# A nanobody against a mycobacterial YbaB/EbfC protein

The surface this nanobody covers consists mainly of a β-strand, the loop residues at either end of it, and one face of a neighbouring helix. It belongs to a YbaB/EbfC DNA-binding family protein from Mycobacteriaceae.

Target sequence: MTGLADRVVARIARQRDLLHSLNEHCDAIRVRATTRNRAVSVEVDAMGGLTDLTLGSAATQLSPNDLSELIVNIGQTAAKAALSRRDQLVAQFRAEFDQLRADPSDEPHGNPT

Starting nanobody: QVQLVESGGGLVQAGGSLRLSCAASGRTLSTYDMGWFRQAQGKEREFVATITRIGGSTYYTNSVKGRFTISRDDATNTVYLQMNSLKPEDTAIYYCAAGRFIVTEDYYIEINVDYWGQGTQVTVSS

Modelled complex:
């Protein structure tokens, strides 16, 4: 019983550490999307929020309407990529979490055959 | 987890060639898109080339297309950049990167570079 309780506590600590790692990696997500001619470059955070916008000299070749449409489109593309990366991190977390639950060393005393 | 170490940089005359290598330790590179970036003094880091993890598709910034070739060898955990017909404007610190890089007809997109190398200097004299 004592050995089982110690293993349960250790597993919870590892699960907590894994959750903290997931949160740190998710919070660190930054996506920068840049047009091939470098007219527009945007950066978004993990929530898809705009954190930077840079206009290069090629941007002056665009009408205001074309430039506005391009900025919206590249911003949406960057935001979609940020959400996709977040989904990937969550999937990796689930796989590691499931592997941690399946660790046989956590079960030798409490698991009937 | 992954450490990336670049090598093969140096001084070369214009028109010359260099081959950069990026060796990884730790986890295998097979799960990452790999890329080369460069930073000239006083400028922002810029995308040079990427090679996808699946299919090995390659993409290049326009200024190097036809002169540079990116390749990967997942068995040796190494990425290469063959640089031919070098120009003085290619002078920069070159960085290897592992992460997710998406290139379309209209954009190139860098999603958090998971690992950066320390960089190797390439200097092209006229």
């Amino acid at each position: 019983m004592t050995g089982l309780a110690d293993r349960v506590v250790a597993r919870i600590a590892r699960q907590r550490d894994l959750l903290h790692s997931l949160n740190e990696h998710c919070d660190a997500i930054r996506v920068r999307a840049t047009t091939r001619n470098r007219a527009v470059s945007v950066e978004v955070d993990a929530m898809g929020g705009l954190t930077d916008l840079t206009l290069g000299s090629a941007a002056t070749q665009l009408s205001p309407n074309d430039l506005s449409e391009l900025i919206v489109n590249i911003g949406q593309t960057a935001a979609k990529a940020a959400l996709s990366r977040r989904d990937q991190l969550v999937a990796q977390f689930r796989a590691e979490f499931d592997q941690l639950r399946a660790d046989p060393s956590d079960e030798p005393h409490g698991n009937p055959t | 987890q992954v450490q990336l170490v670049e090598s093969g940089g140096g001084l070369v005359q214009a028109g010359g060639s260099l081959r950069l290598s990026c060796a990884a330790s730790g986890r295998t590179l097979s799960t990452y898109d790999m890329g080369w970036f460069r930073q000239a003094q006083g400028k922002e880091r810029e995308f040079v080339a990427t090679i996808t993890r699946i299919g090995g598709s390659t993409y290049y910034t326009n200024s190097v297309k036809g002169r540079f070739t990116i390749s990967r060898d997942d068995a040796t955990n190494t990425v290469y950049l063959q640089m031919n017909s070098l120009k003085p404007e290619d002078t920069a610190i070159y960085y290897c990167a592992a992460g997710r890089f998406i290139v379309t007809e209209d954009y190139y997109i860098e999603i958090n570079v998971d690992y950066w190398g320390q960089g190797t200097q390439v200097t092209v004299s006229s």

Every structure and every shift in binding described here comes from computation, not measurement. Residues are numbered sequentially along each chain, without an antibody numbering scheme. Each trial edits the incumbent, meaning the best nanobody so far.

## The binder's CDR3 loop

Trial 1 tests p.Tyr107Arg, and the prediction is a probable impairment. An aromatic ring in CDR3, the third antigen-binding loop, becomes a flexible, positive side chain. Neither the starting design nor this variant can be placed reliably on the target, so contacts cannot explain the result.

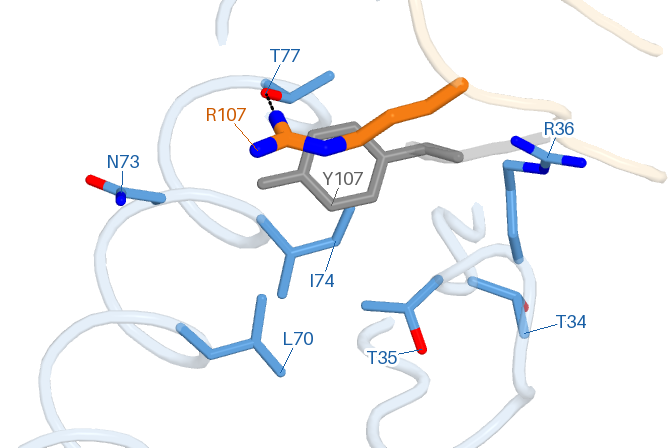
The p.Tyr107Arg edit, with the old side chain in gray, the new one in orange, and target residues including Thr35, Ile74 and Thr77 in blue. These views use one predicted model apiece and draw its polar contacts as dashes; only those that persist from model to model count as bonds in the text.

In trial 2, with p.Glu105Trp in place, the target is predicted to be engaged worse than by the incumbent. Exchanging an acid for a bulky ring leaves the binding position unresolved.

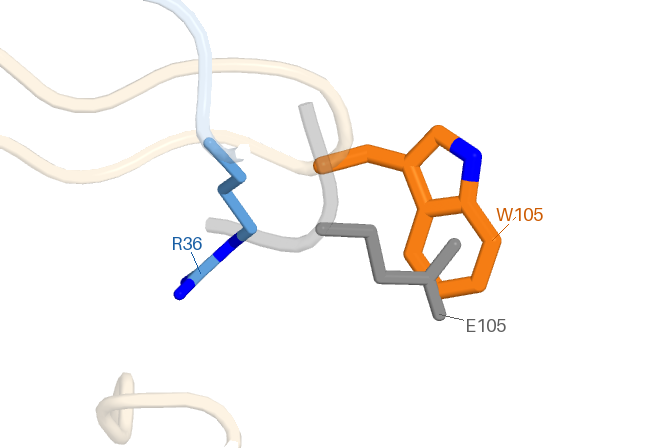
The p.Glu105Trp edit with target Arg36.

Should trial 3's p.Tyr108Arg and p.Asn112Gly be adopted, the target is expected to be held more weakly. The pair adds positive charge and backbone freedom, and their effects cannot be separated.

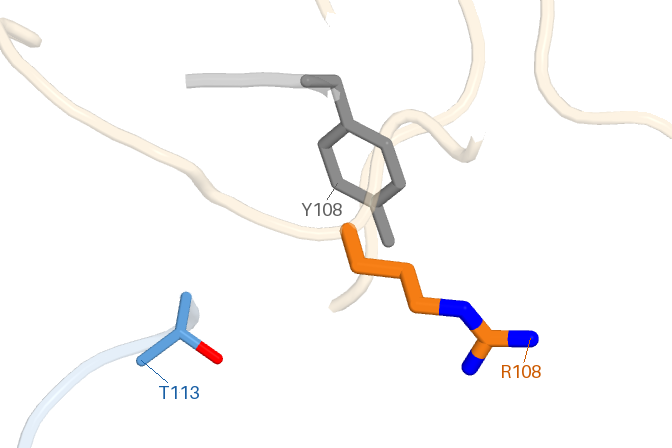
The p.Tyr108Arg edit near target Thr113, with the old binder laid onto the new pose.

Trial 4 pairs p.Tyr108Asp with p.Ile109Phe, for a predicted impairment. One position loses a ring and its neighbour gains one, but there is no dependable complex in which to judge either.

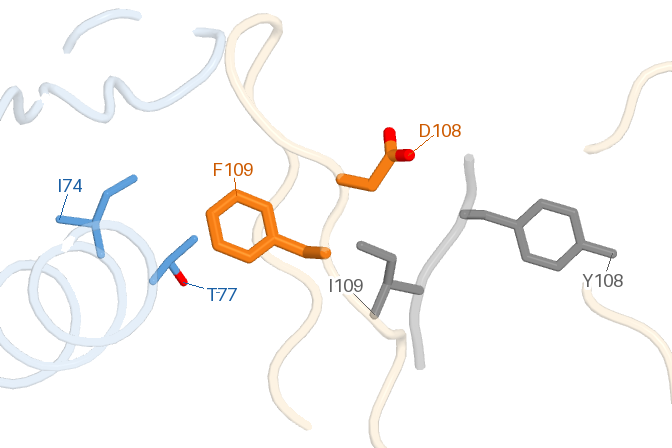
The p.Tyr108Asp and p.Ile109Phe edits near target Ile74 and Thr77, with the old binder superimposed on the new pose.

With p.Tyr107Thr in place in trial 5, modelled engagement is worse than the incumbent's. Placement remains uncertain, but both a small polar residue and a long charged one now fall short of tyrosine, suggesting that the ring is useful.

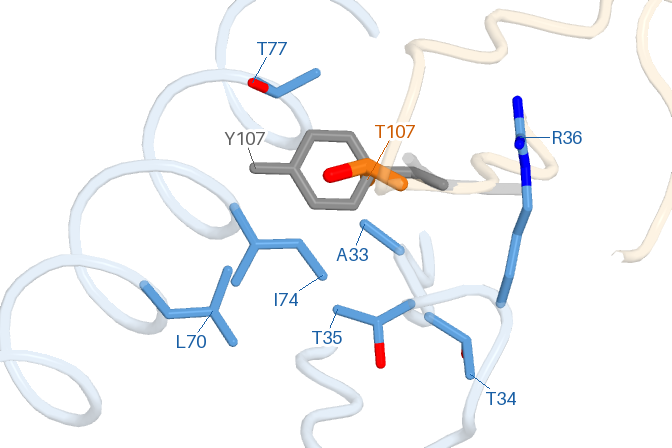
The p.Tyr107Thr edit with target residues including Thr34, Thr35 and Ile74.

Adopting p.Val103Leu and p.Thr104Leu in trial 6 would loosen the predicted hold. This extra hydrophobic bulk does not give the loop a clear resting place.

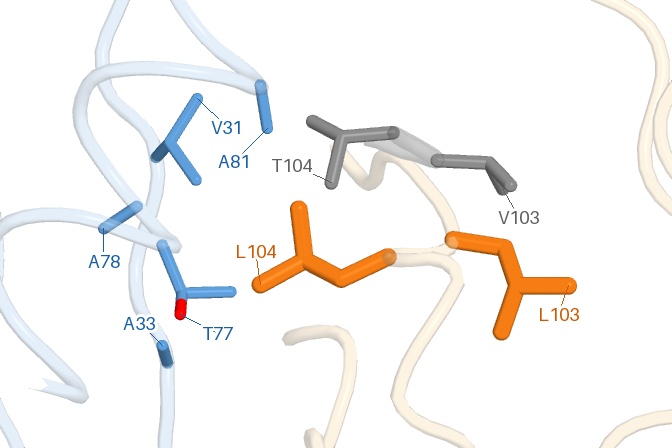
The p.Val103Leu and p.Thr104Leu edits near target Val31, Thr77 and Ala81, with the old binder overlaid on the new pose.

Trial 7 makes p.Ile111Leu, a probable impairment in the model. The edit only moves a branch of the side chain, and no trustworthy contacts show why that matters.

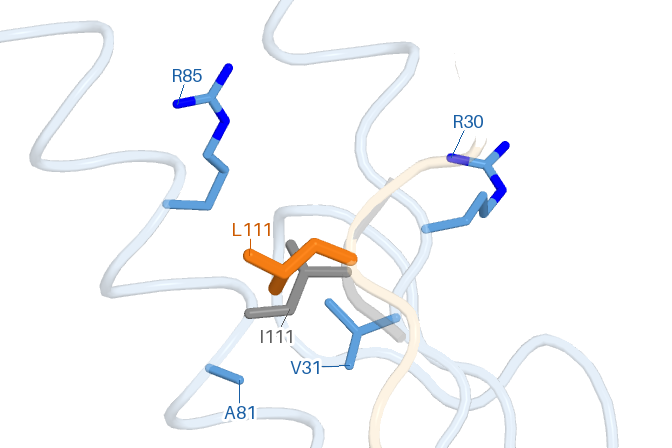
The p.Ile111Leu edit with target Arg30, Val31, Ala81 and Arg85.

With p.Asn112Lys in trial 8, the target is computed to be engaged less well. A short amide becomes a long cation, and the complex is still ill defined. The starting design remains the incumbent.

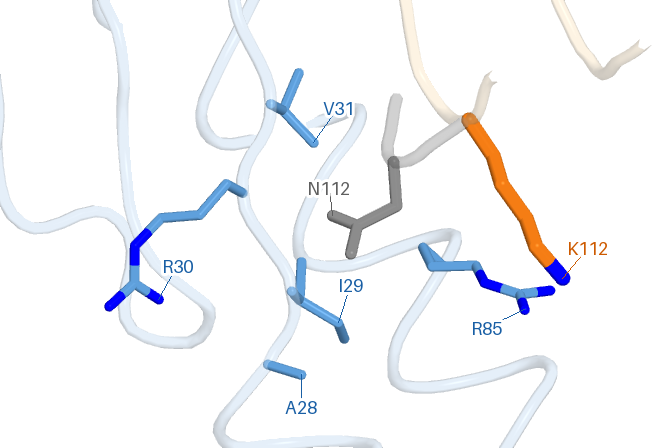
The p.Asn112Lys edit with target Ala28 through Val31 and Arg85.

## The binder's CDR2 loop

Should trial 9's p.Tyr59Asn be adopted, the target is predicted to be held far more tightly. The nanobody now takes a well-defined position, with CDR3 along the target strand. Yet its Asn59 makes no consistent contact with the target, so direct contacts do not explain the gain. Removing the ring may relieve crowding or alter how the loops settle. The edit is carried forward.

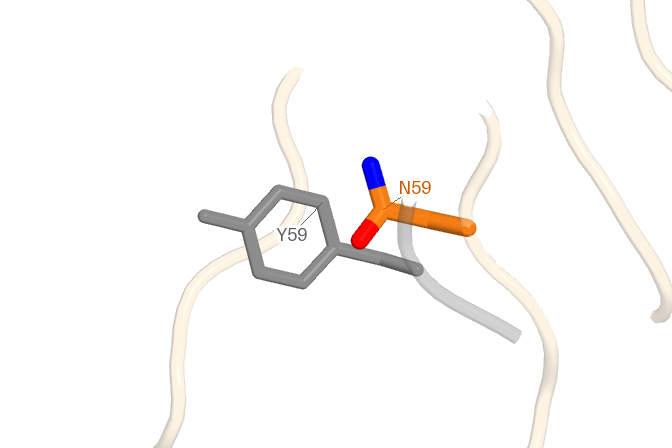
The p.Tyr59Asn edit, with no target residue near enough to draw.

## CDR3 beside the target's strand and helix

Trial 10 combines p.Val103Ile and p.Tyr107Phe, and the prediction is a large impairment. In the incumbent, Val103 only grazes target Arg36, while Tyr107 rests against target Thr34 and Thr35 on the strand and Ile74 and Thr77 on the helix. The variant can no longer be placed reliably. This trial alone cannot tell us which edit is responsible, and neither is kept.

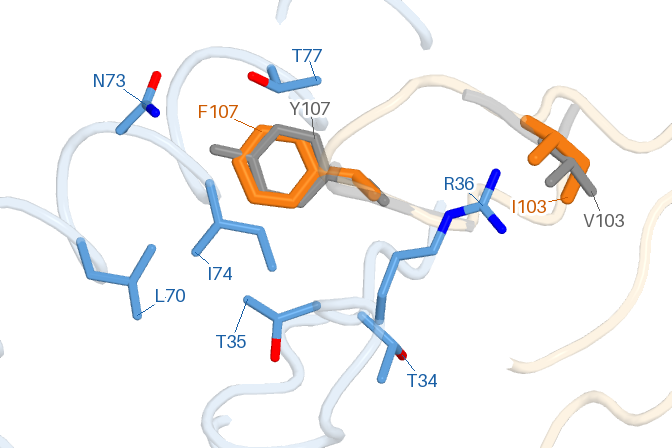
The p.Val103Ile and p.Tyr107Phe edits with target residues including Thr35, Arg36 and Ile74.

With p.Arg100Gln and p.Glu110Gln in place in trial 11, predicted engagement is better than the incumbent's. Binder Arg100 hydrogen-bonds to target Gln88 but sits close to the similarly charged target Arg85, whereas neutral Gln100 just brushes both. Binder position 110 keeps its backbone hydrogen bond to target Arg32, and binder Asn112 loses its packing against target Ile29. Relief of charge repulsion is a plausible reason for the gain, though neither edit is tested alone. Both are carried forward.

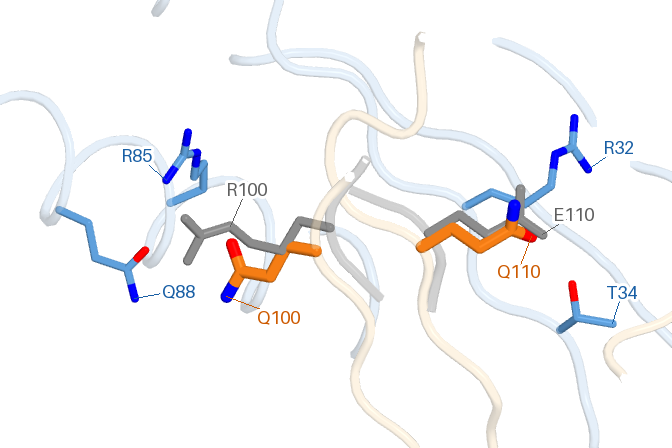
The p.Arg100Gln and p.Glu110Gln edits with target Arg32, Thr34, Arg85 and Gln88.

Should trial 12's p.Tyr108Leu be adopted, a tighter hold is expected. Tyrosine and leucine both make a backbone-to-backbone hydrogen bond with target Thr34, and a backbone hydrogen bond from binder Tyr60 to target Arg36 disappears. These contacts do not account for the improvement, though leucine may suit the loop's bound shape better. The edit joins the incumbent.

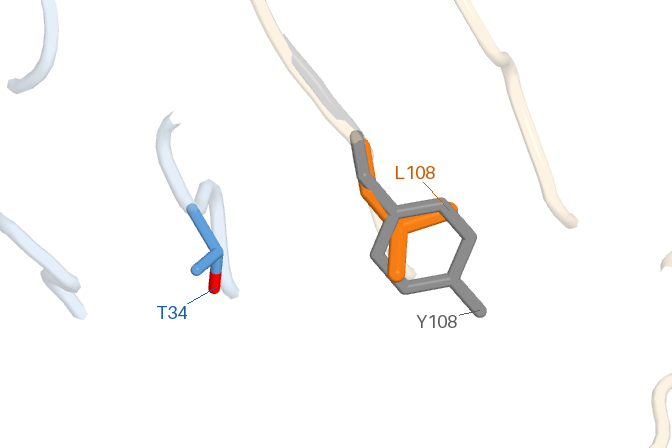
The p.Tyr108Leu edit with target Thr34.

Trial 13 tests p.Asn112Ile, and the computed outcome is a large impairment. Binder Asn112 hydrogen-bonds to the backbone of target Arg30 through both its own backbone and its side chain. With isoleucine, the binding position becomes uncertain. A hydrocarbon side chain cannot replace the amide's hydrogen bond, which may help secure this end of the loop. The earlier setback with lysine also fits a need for a short amide. Asn112 stays.

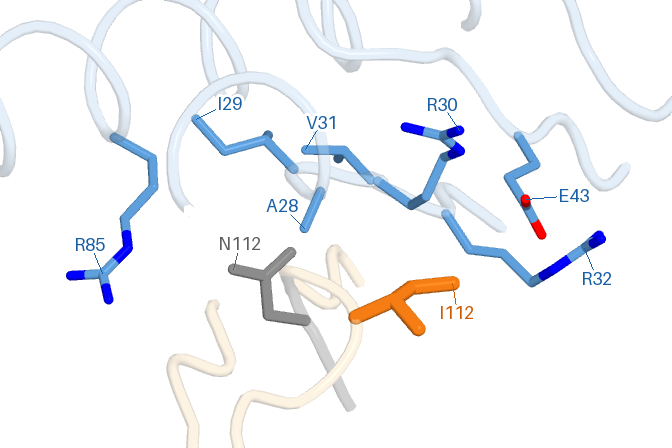
The p.Asn112Ile edit with target residues including Ile29, Arg30 and Val31.

With p.Asp106Glu and p.Tyr107Phe in place in trial 14, the target is predicted to be engaged about as well as by the incumbent. Binder position 106 keeps its backbone pairing with target Arg36. Phe107 retains tyrosine's packing partners and adds target Leu70, while binder Ile109 gains contact with target Thr77. The additions bring no clear benefit, and the incumbent stands.

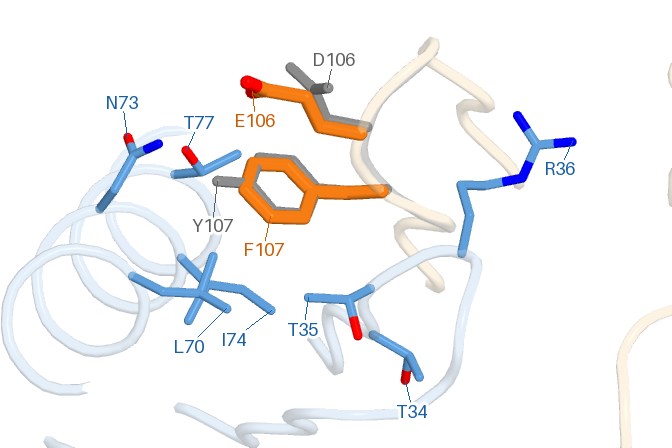
The p.Asp106Glu and p.Tyr107Phe edits with target residues including Arg36, Leu70 and Thr77.

Adopting p.Tyr107Phe alone in trial 15 would leave the predicted hold about equally tight. The ring trades target Thr34 for Leu70 while keeping Thr35, Ile74 and Thr77, and binder Ile109 again reaches target Thr77. The hydroxyl therefore seems dispensable. That points to p.Val103Ile, or the combination, as the problem in trial 10, although the incumbent has changed since then. Tyr107 is retained.

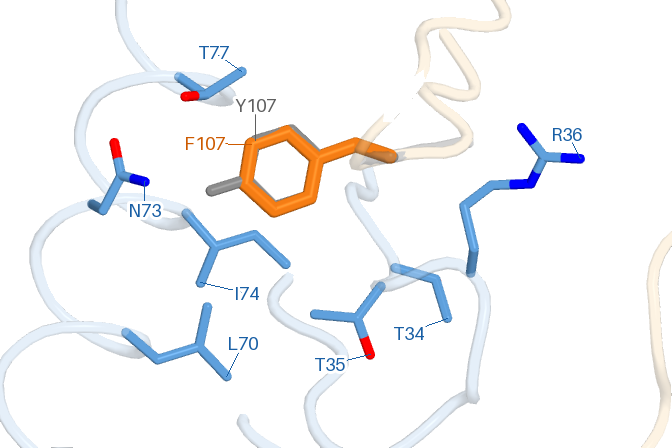
The p.Tyr107Phe edit with target residues including Thr34, Leu70 and Ile74.

Trial 16 pairs p.Gln100Thr with p.Ile111Val, for a large predicted impairment. Binder position 100 loses its light contact with target Arg85, while Val111, like isoleucine, lies against target Val31 and Arg85. The smaller valine may fill that space less well, or the branched threonine may disturb the loop, but the trial cannot separate these possibilities. Both edits are dropped.

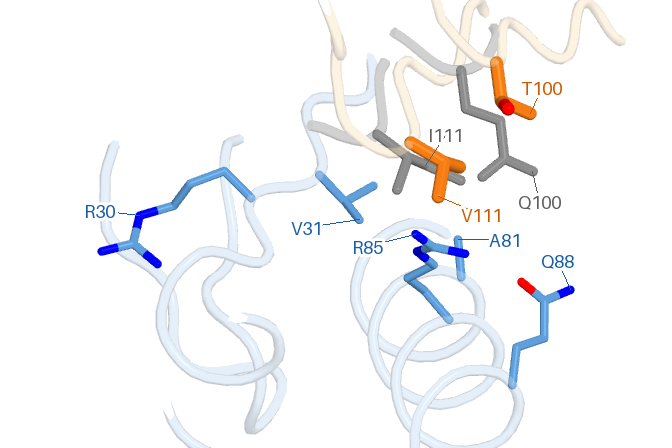
The p.Gln100Thr and p.Ile111Val edits with target residues including Val31, Arg85 and Gln88.

With p.Asp106Glu alone in trial 17, modelled engagement roughly matches the incumbent's. Either acid pairs with target Arg36 through the backbone, which probably explains why side-chain length matters little here. Asp106 is retained.

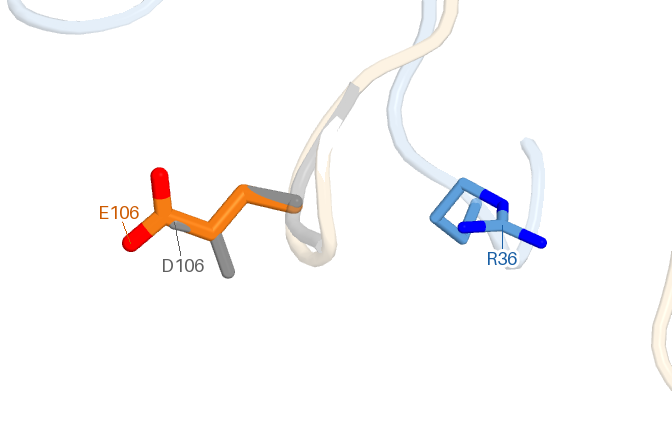
The p.Asp106Glu edit with target Arg36.

## The whole interface

The best design is the one from trial 12, carrying p.Tyr59Asn, p.Arg100Gln, p.Tyr108Leu and p.Glu110Gln. It is predicted to bind far better than the start, with a confidently modelled interface.

Final nanobody: QVQLVESGGGLVQAGGSLRLSCAASGRTLSTYDMGWFRQAQGKEREFVATITRIGGSTNYTNSVKGRFTISRDDATNTVYLQMNSLKPEDTAIYYCAAGQFIVTEDYLIQINVDYWGQGTQVTVSS

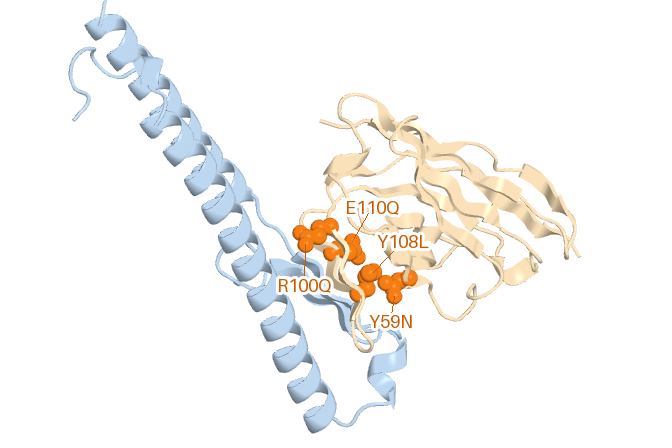
The final complex, with the target in pale blue, the binder in pale orange, and side chains that differ from the start as orange spheres.

The predictions favor a CDR3 that pairs its backbone with the target's strand and adjoining loops. Binder Asp106, Leu108, Gln110 and Asn112 bond to target Arg36, Thr34, Arg32 and Arg30, respectively. Between them, the binder's Tyr107 and Ile111 bridge the target's strand and helix. At one end, the backbone of binder Thr104 bonds to target Arg36, and framework Glu46 forms a salt bridge with target Arg38.

For the binder's side chains, they favor an aromatic ring at 107, isoleucine at 111, a short amide at 112, leucine over tyrosine at 108, and asparagine over tyrosine at 59. Either acid serves at 106. Glutamines at 100 and 110 are favored as a pair, possibly because position 100 then no longer repels target Arg85. The predictions argue against removing the ring at 107, replacing Asn112 or reshaping Ile111, and suggest caution about enlarging Val103 or placing positive charge beside target Arg85.